The starting design was an 80-residue helical minibinder set against a phage tail protein from Hafnia alvei. Nothing was measured in the lab; the structures and the effect of every mutation were computed.

Target sequence: MSLYATGTITGALNATTITGTGTKWSDAKIGITNGSVLFVSSNAGVDGVYQVKRVISDTSIELVQPIYKAFTNSKYSILVAESASTAAWSNQLAATLGYYQAQMDGWQQIMTGTGDIALTAPDGTKVTIKSFTKLSNDLDKKANAGDNSDITSISGLKTALQH

Starting design: SEEEKKEVEEMIKQAKKMIKELKKMAKNMPPEYRKLVKKNEENLERIEEMKDEHPEIMKDFVQILLAIMVILKIIMEANQ

A model of the two together, with the target as the first chain:
Amino acid sequence: MSLYATGTITGALNATTITGTGTKWSDAKIGITNGSVLFVSSNAGVDGVYQVKRVISDTSIELVQPIYKAFTNSKYSILVAESASTAAWSNQLAATLGYYQAQMDGWQQIMTGTGDIALTAPDGTKVTIKSFTKLSNDLDKKANAGDNSDITSISGLKTALQH
Amino acid sequence: SEEEKKEVEEMIKQAKKMIKELKKMAKNMPPEYRKLVKKNEENLERIEEMKDEHPEIMKDFVQILLAIMVILKIIMEANQ
Repeated sequence: MSLYATGTITGALNATTITGTGTKWSDAKIGITNGSVLFVSSNAGVDGVYQVKRVISDTSIELVQPIYKAFTNSKYSILVAESASTAAWSNQLAATLGYYQAQMDGWQQIMTGTGDIALTAPDGTKVTIKSFTKLSNDLDKKANAGDNSDITSISGLKTALQH
Repeated sequence: SEEEKKEVEEMIKQAKKMIKELKKMAKNMPPEYRKLVKKNEENLERIEEMKDEHPEIMKDFVQILLAIMVILKIIMEANQ
């Protein structure tokens, strides 16, 4: 087992330390050290990835990167290197990178695409959103027709991105 | 909002620092790593172009970009 996920974490924007609740991070059997990888989970999906710099105590870890999105009592997992093969550890990271690259590719379609974009949330939920170009065209079409309808696509886009 | 614009600008500043670090690491690695770093740099440039008009959305984009760059750094360190 190469994941530790017991308890919750709290971290402030721009801080370099996180606080654990119900955690035992300094337990030698767990194996969290410099080079471990922190994944922050949220209700809506990906909240962040950080490198562990060092374990300060059972309830305090220093990160390599400053926290770029705050979290409070959030679920998380820490990927630790086992004495097993480096290849297995690298394959886990490559699969994770593939997931995040797919998320970024979806965002690129929103920025550069011309129609509806289908996204899949981390929990498997499928969401369809409009690209920026389609939003702009729909606004122009509504303005030309004299329609004063509210713009709900931006709200839908934000919800989809948070899932 | 003005607060969200400031948050996006701070995240962009962090992302630029990471891009500089990744470029330095990629110089001594196979060319596919330099290509991946350049893709992330291009995505950051797009975020910066749109940050004033869509700060809430760009905040989510730069958050994902930062996650990608941290993972890429870890993979590159493992393969040096």

The binder's third helix made most of the contact. Its early turns lay against the target's Met104, Trp107, Met111 and Phe132, and its later turns ran between a helical face bearing Leu93, Leu97 and Tyr100 and strands bearing Val37, Val49 and Gln51. The first helix reached the target's loop around Tyr68, and from the second, Lys39 formed a salt bridge with the target's Asp105.

The first design put leucine in place of the binder's Met76, a third-helix residue with no steady target contact. The mutation was predicted to leave the binder neither more nor less potent. Leucine made no lasting contact either, which probably explains the indifference, and the starting sequence remained the working design.

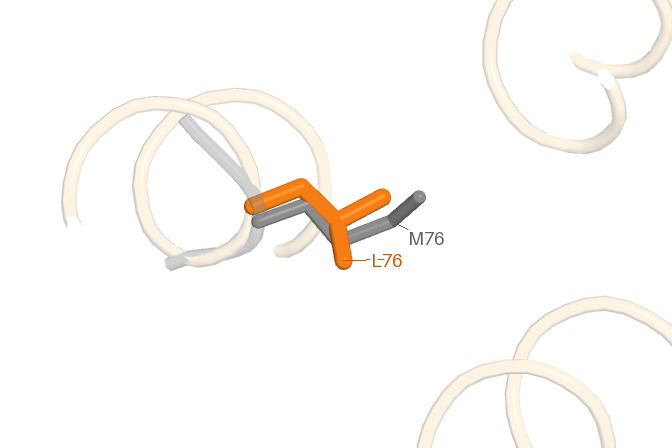
Leucine in place of Met76, with the old side chain gray and the new one orange; target residues, blue in these close-ups, are too distant to appear here. Only one of the repeated predictions is pictured each time, with dashes for its possible hydrogen bonds; the text counts only contacts that most of the models share.

Next came isoleucine in place of Phe61, whose ring rested on the target's Trp107 and Met111. The prediction: no real change in binding. Isoleucine kept Trp107 and traded Met111 for Met104, suggesting that this greasy patch could accept a nonaromatic side chain. It was not carried forward.

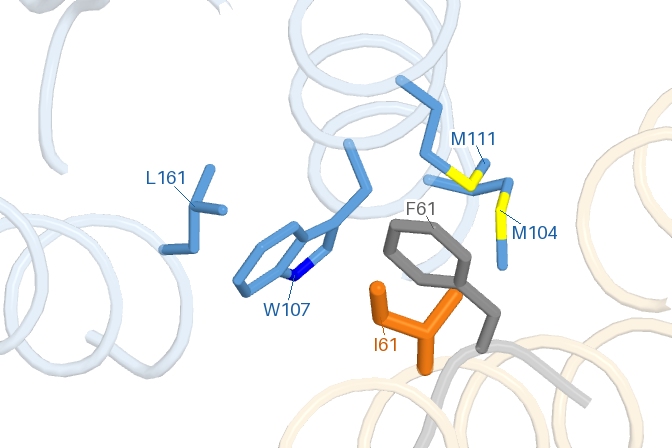
Isoleucine in place of Phe61, with the target's Met104, Trp107 and Met111.

Glutamate was tried in place of Gln63, which hydrogen-bonded to the target's backbone at Val46 and Asp47 and touched Tyr68 and Lys69. Compared with the working design, it was predicted to preserve affinity. Glutamate gave up those hydrogen bonds but formed a salt bridge with Lys69, perhaps an even exchange. Glutamine stayed.

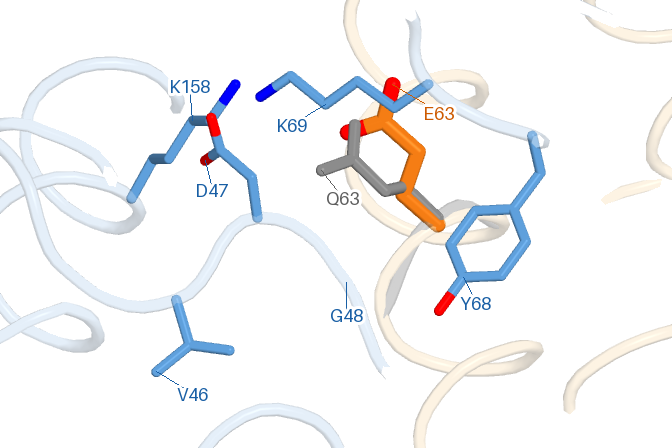
Glutamate in place of Gln63, with the target's Val46, Asp47, Tyr68 and Lys69.

Another design put tyrosine in place of Phe61, the ring lying on the target's Trp107 and Met111. This change did not appreciably alter the binder's modelled affinity. Tyrosine touched Met104 instead, so the patch apparently could accommodate an added hydroxyl without rewarding it. Phenylalanine was retained.

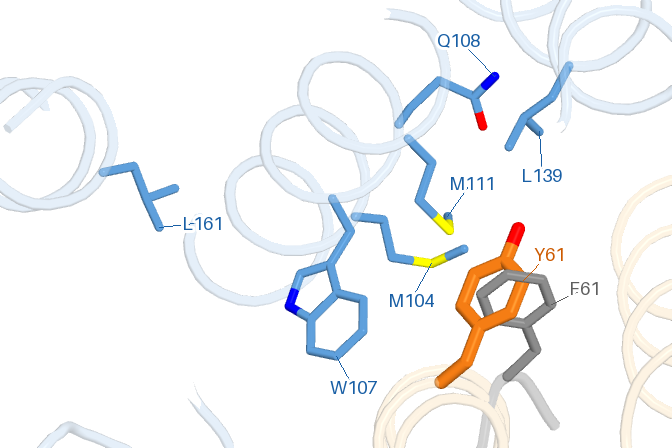
Tyrosine in place of Phe61, with the target's Met104, Trp107 and Met111.

Glutamate in place of Gln63, at the target's Val46, Asp47, Tyr68 and Lys69, was then paired with proline in place of Leu66, which leaned on the target's Tyr68. As a result, a great deal of predicted affinity was lost, and the binder could not be placed reliably. Since glutamate alone had been tolerated, proline was the likely cause: it lacks the backbone hydrogen a helix needs, and here it fell in the middle of the main binding helix. The pair was dropped.

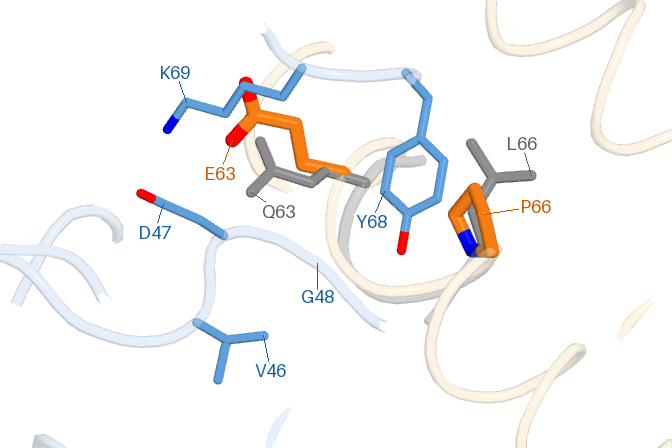
Glutamate in place of Gln63 and proline in place of Leu66, laid onto the earlier pose near the target's Asp47, Tyr68 and Lys69.

Arginine went in place of Ile71, which nestled among the target's Val49, Thr96, Leu97 and Tyr100. This rendered the binder far less potent in the prediction, with no trustworthy arrangement of the complex. A long, charged side chain would presumably be hard to bury in so hydrophobic a pocket, and isoleucine stayed.

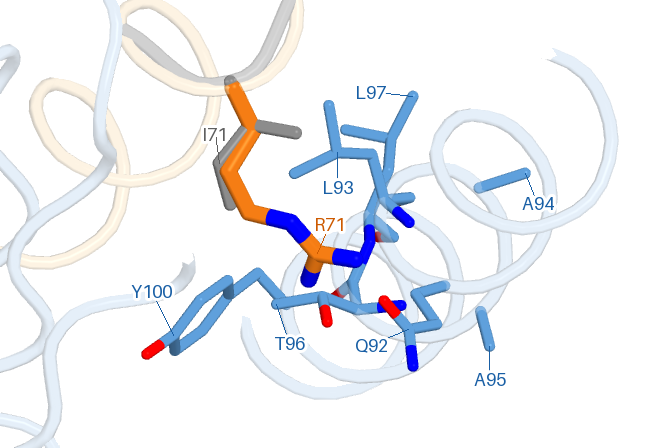
Arginine in place of Ile71, laid onto the earlier pose beside the target's Thr96, Leu97 and Tyr100.

The next design combined serine in place of Asp60, which touched the target's Trp107, with glutamine in place of Ile64, which touched Gln103, Met104 and Trp107. The computed outcome: a better binder. Ser60 had no steady contact and Gln64 lay against the target's Tyr100, while the binder's Gln63 gained a hydrogen bond to the backbone of Tyr68 and its Glu7 reached the target's Leu13. Removing a charge beside the tryptophan may have helped, as may placing an amide near the target's Gln103, but neither mutation was tested alone. Both entered the working design.

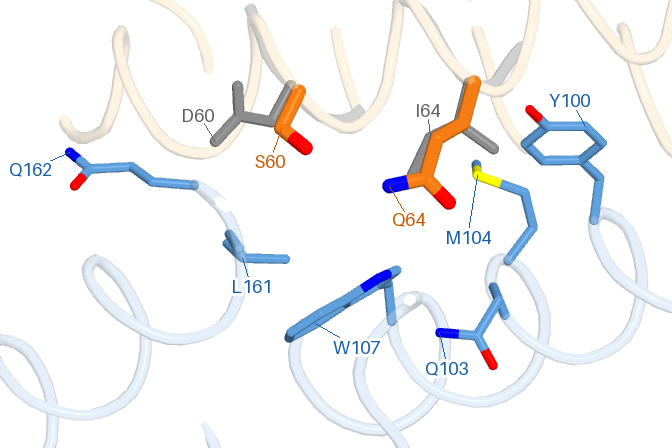
Serine in place of Asp60 and glutamine in place of Ile64, with the target's Tyr100, Gln103, Met104 and Trp107.

On that background came glutamate in place of Ala67, which now touched the target's Tyr68 and Tyr100, and methionine in place of Ile74, which sat against Val37, Gln51, Trp89 and Leu93. Compared with the working design, the pair was predicted to reduce affinity. Glu67 hydrogen-bonded to the target's Gly48 backbone and touched Val49 but left both tyrosines, and Met74 lost Trp89. An acid near the target's Asp47 could have been unfavorable, as could looser packing at 74; this design could not separate the two. Neither was kept.

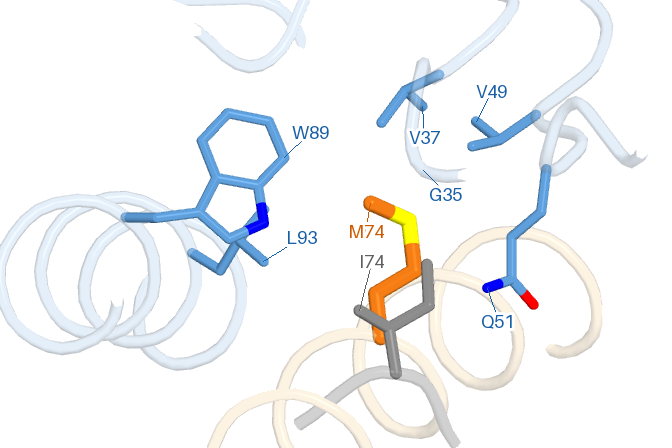
Methionine in place of Ile74, one of this design's two mutations, with the target's Val37, Gln51, Trp89 and Leu93.

Methionine in place of Ile74 was then tried alone at that same pocket, lined by the target's Val37, Gln51, Trp89 and Leu93. The change sharply decreased the binder's predicted affinity, leaving no dependable model of the complex. Both methionine designs thus suggested that the pocket preferred a compact, branched side chain to a flexible one, though the contacts did not explain why methionine fared worse without Glu67. Isoleucine remained.

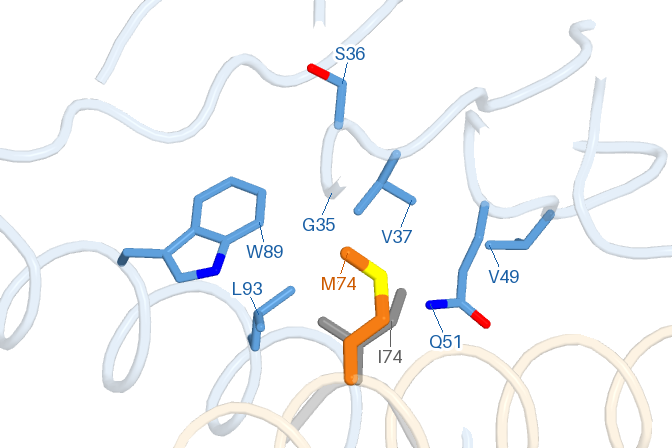
Methionine in place of Ile74 on its own, with the target's Val37, Val49, Trp89 and Leu93.

Lysine was put in place of Ala67, the small residue next to the target's Tyr68 and Tyr100. As a result, predicted affinity was gained. Lysine kept both tyrosines, added Val49 and hydrogen-bonded to the backbone of the target's Val46. Elsewhere, the binder's Gln64 formed a hydrogen bond with Gln103, and its Arg46 reached Gln108. Lysine's hydrocarbon stem probably filled space that alanine had left open, bringing its amine to a backbone carbonyl near the acidic Asp47. Lys67 joined Ser60 and Gln64 in the working design.

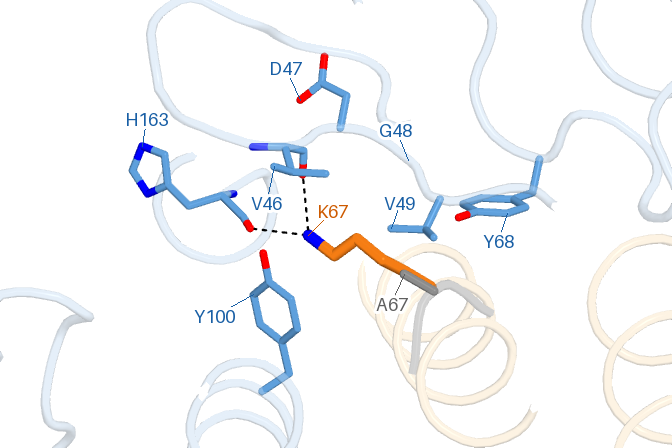
Lysine in place of Ala67, with the target's Val46, Asp47, Val49, Tyr68 and Tyr100.

Two mutations toward opposite ends of the third helix followed: valine in place of Ile57, which touched the target's Phe132 and Ile154, and leucine in place of Ile75, which touched Leu93 and Leu97. Together they rendered the binder less potent in the prediction. Val57 met the target's Val127 instead, while Leu75 kept Leu93 but exchanged Leu97 for Ser90 and Ala94. Each had left a large hydrophobic partner, so either might have been responsible. The pair was set aside.

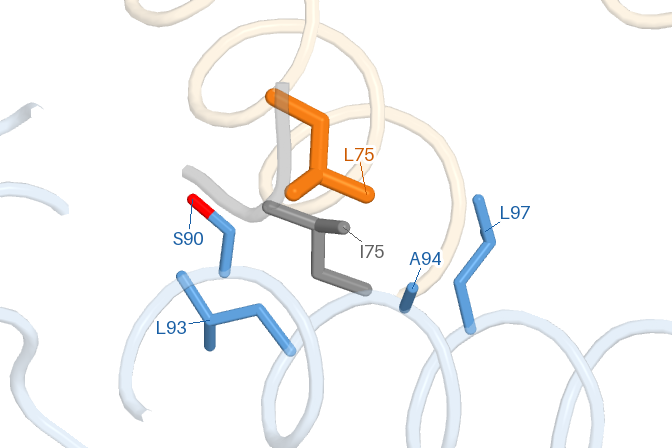
Leucine in place of Ile75, one of this design's two mutations, with the target's Ser90, Leu93, Ala94 and Leu97.

Valine in place of Ile57, the residue against the target's Phe132 and Ile154, was next made by itself. The modelled result: essentially no change in binding. Valine again found Val127, apparently an adequate substitute. That pointed to Leu75 as the likelier source of the previous loss, perhaps because its different branching drew it away from the target's Leu97. The working design kept Ile57.

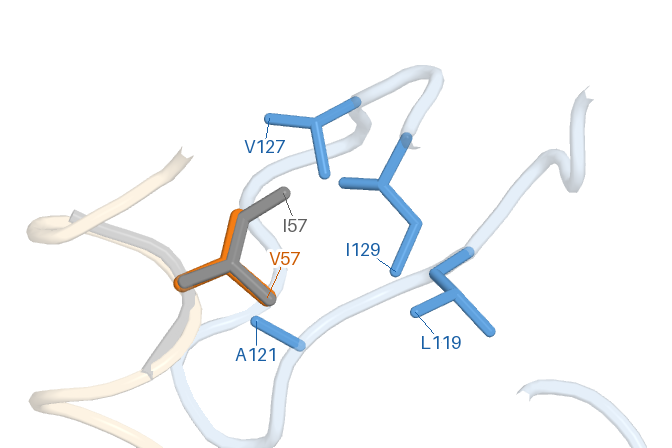
Valine in place of Ile57, with the old binder laid onto the new pose beside the target's Val127 and Ile129.

Histidine was tried in place of Gln63, which now hydrogen-bonded to the backbone of the target's Tyr68 and touched that residue and Lys69. Relative to the working design, it was predicted to reduce affinity. Histidine still touched both but bonded to the Asp47 backbone instead, and the binder's Gln14 lost its hydrogen bond to the target's Pro66. A rigid ring may have suited these loops less well than flexible glutamine or glutamate, although glutamate had been tested on the earlier background. Histidine was not adopted.

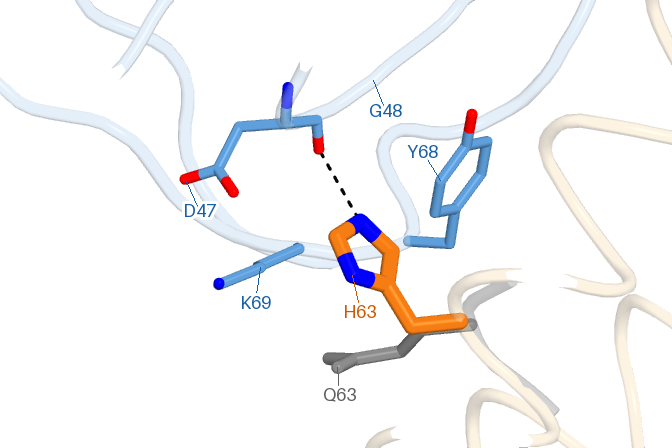
Histidine in place of Gln63, with the target's Asp47, Tyr68 and Lys69.

In the binder's second helix, valine went in place of Arg46, which lay against the target's Gln108 and Met111. The change left computed affinity about where it was. Valine kept both contacts and added Thr112, implying that arginine's charge contributed little there. Arginine stayed.

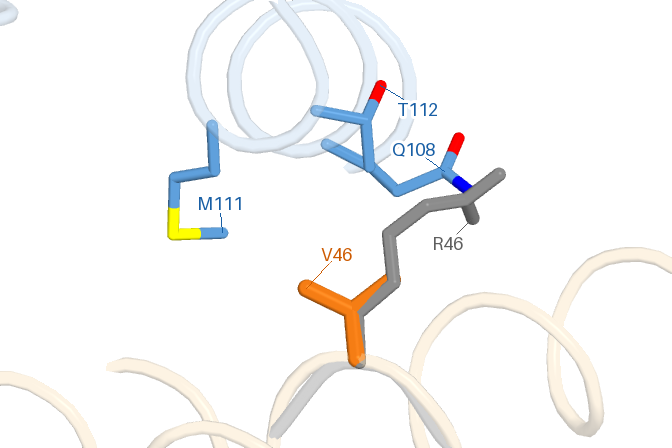
Valine in place of Arg46, with the target's Gln108, Met111 and Thr112.

Tyrosine in place of Phe61 was revisited, the phenylalanine now touching the target's Trp107, Met111, Phe132 and Leu161. Predicted affinity was neither gained nor lost. Tyrosine held Trp107 and picked up Met104 while leaving the others, again suggesting that a bulky side chain could settle on this patch in more than one way. The working design was unchanged.

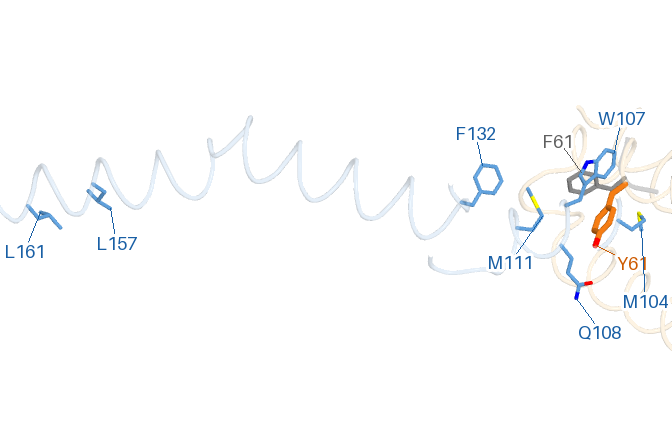
Tyrosine in place of Phe61, with the target's Met104, Trp107, Met111, Phe132 and Leu161.

Lysine was placed at the binder's Arg46, beside the target's Gln108 and Met111. It rendered the binder neither more nor less potent in the model and was not kept. Like valine, it touched both residues and Thr112, so modest side-chain packing seemed sufficient, with or without a charge.

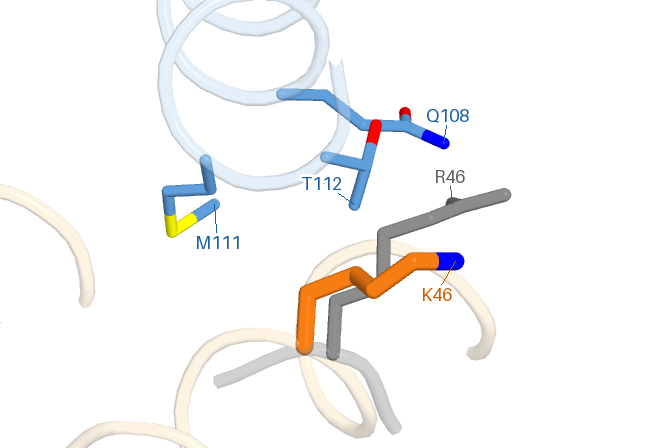
Lysine in place of Arg46, with the target's Gln108, Met111 and Thr112.

Arginine in place of Glu7, a first-helix residue touching the target's Leu13, was combined with methionine in place of Leu66, which rested on the target's Tyr68. The prediction: a worse binder. Arg7 had no steady contact, Met66 kept Tyr68, and the binder's Gln14 hydrogen-bonded to the target's Asn14 rather than to the Pro66 backbone. The first helix may have sat less well, but the loss could not be assigned to either mutation. Both were discarded.

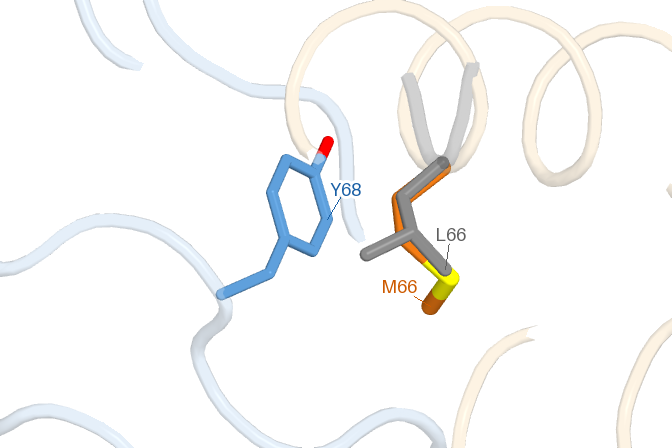
Methionine in place of Leu66, one of this design's two mutations, with the target's Tyr68.

Arginine in place of Lys67, which bonded to the target's Val46 backbone and touched Val49, Tyr68 and Tyr100, was paired with proline in place of Lys73, which hydrogen-bonded to the target's Gln51. Compared with the working design, this was predicted to reduce affinity greatly, and no credible binding position emerged. Proline would remove the bond to Gln51 and could distort the helix, making it the stronger suspect, though the bulkier arginine was never tested alone. Neither was carried forward.

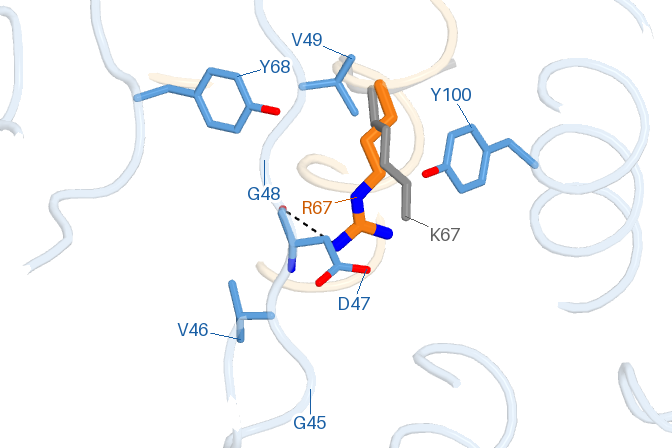
Arginine in place of Lys67, one of this design's two mutations, with the target's Val46, Val49, Tyr68 and Tyr100.

The best design overall carried serine in place of Asp60, glutamine in place of Ile64 and lysine in place of Ala67. It was predicted to bind far better than the start, with a confidently modelled interface.

Final design: SEEEKKEVEEMIKQAKKMIKELKKMAKNMPPEYRKLVKKNEENLERIEEMKDEHPEIMKSFVQQLLKIMVILKIIMEANQ

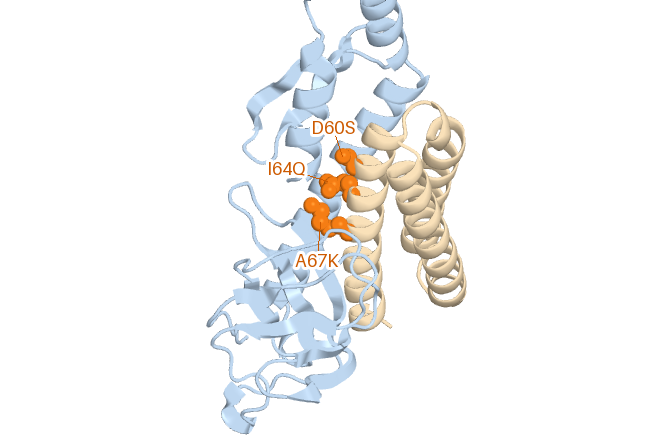
The whole final complex, with the target pale blue, the binder pale orange and the side chains that differ from the start as orange spheres.

For this target, the predictions favored an unbroken third helix with branched hydrophobic residues in its later turns: isoleucine at 71 against the target's Val49, Leu97 and Tyr100, at 74 against Val37 and Leu93, and probably at 75 against Leu93 and Leu97. Mid-helix, they favored side chains that could both pack and hydrogen-bond, with Lys67 reaching past the target's tyrosines to its Val46 backbone, Gln63 at the Tyr68 loop, and Gln64, accompanied by Ser60, at Gln103. The binder's Lys73 and Glu77 supplied polar partners for the target's Gln51, though their separate worth was untested.

Around the target's Trp107, Met111 and Phe132 the predictions were more forgiving, accepting phenylalanine, isoleucine or tyrosine at binder position 61, isoleucine or valine at 57, and arginine, lysine or valine at 46. They argued against proline within the binding helix, a buried charge at 71, methionine at 74 and histidine at 63.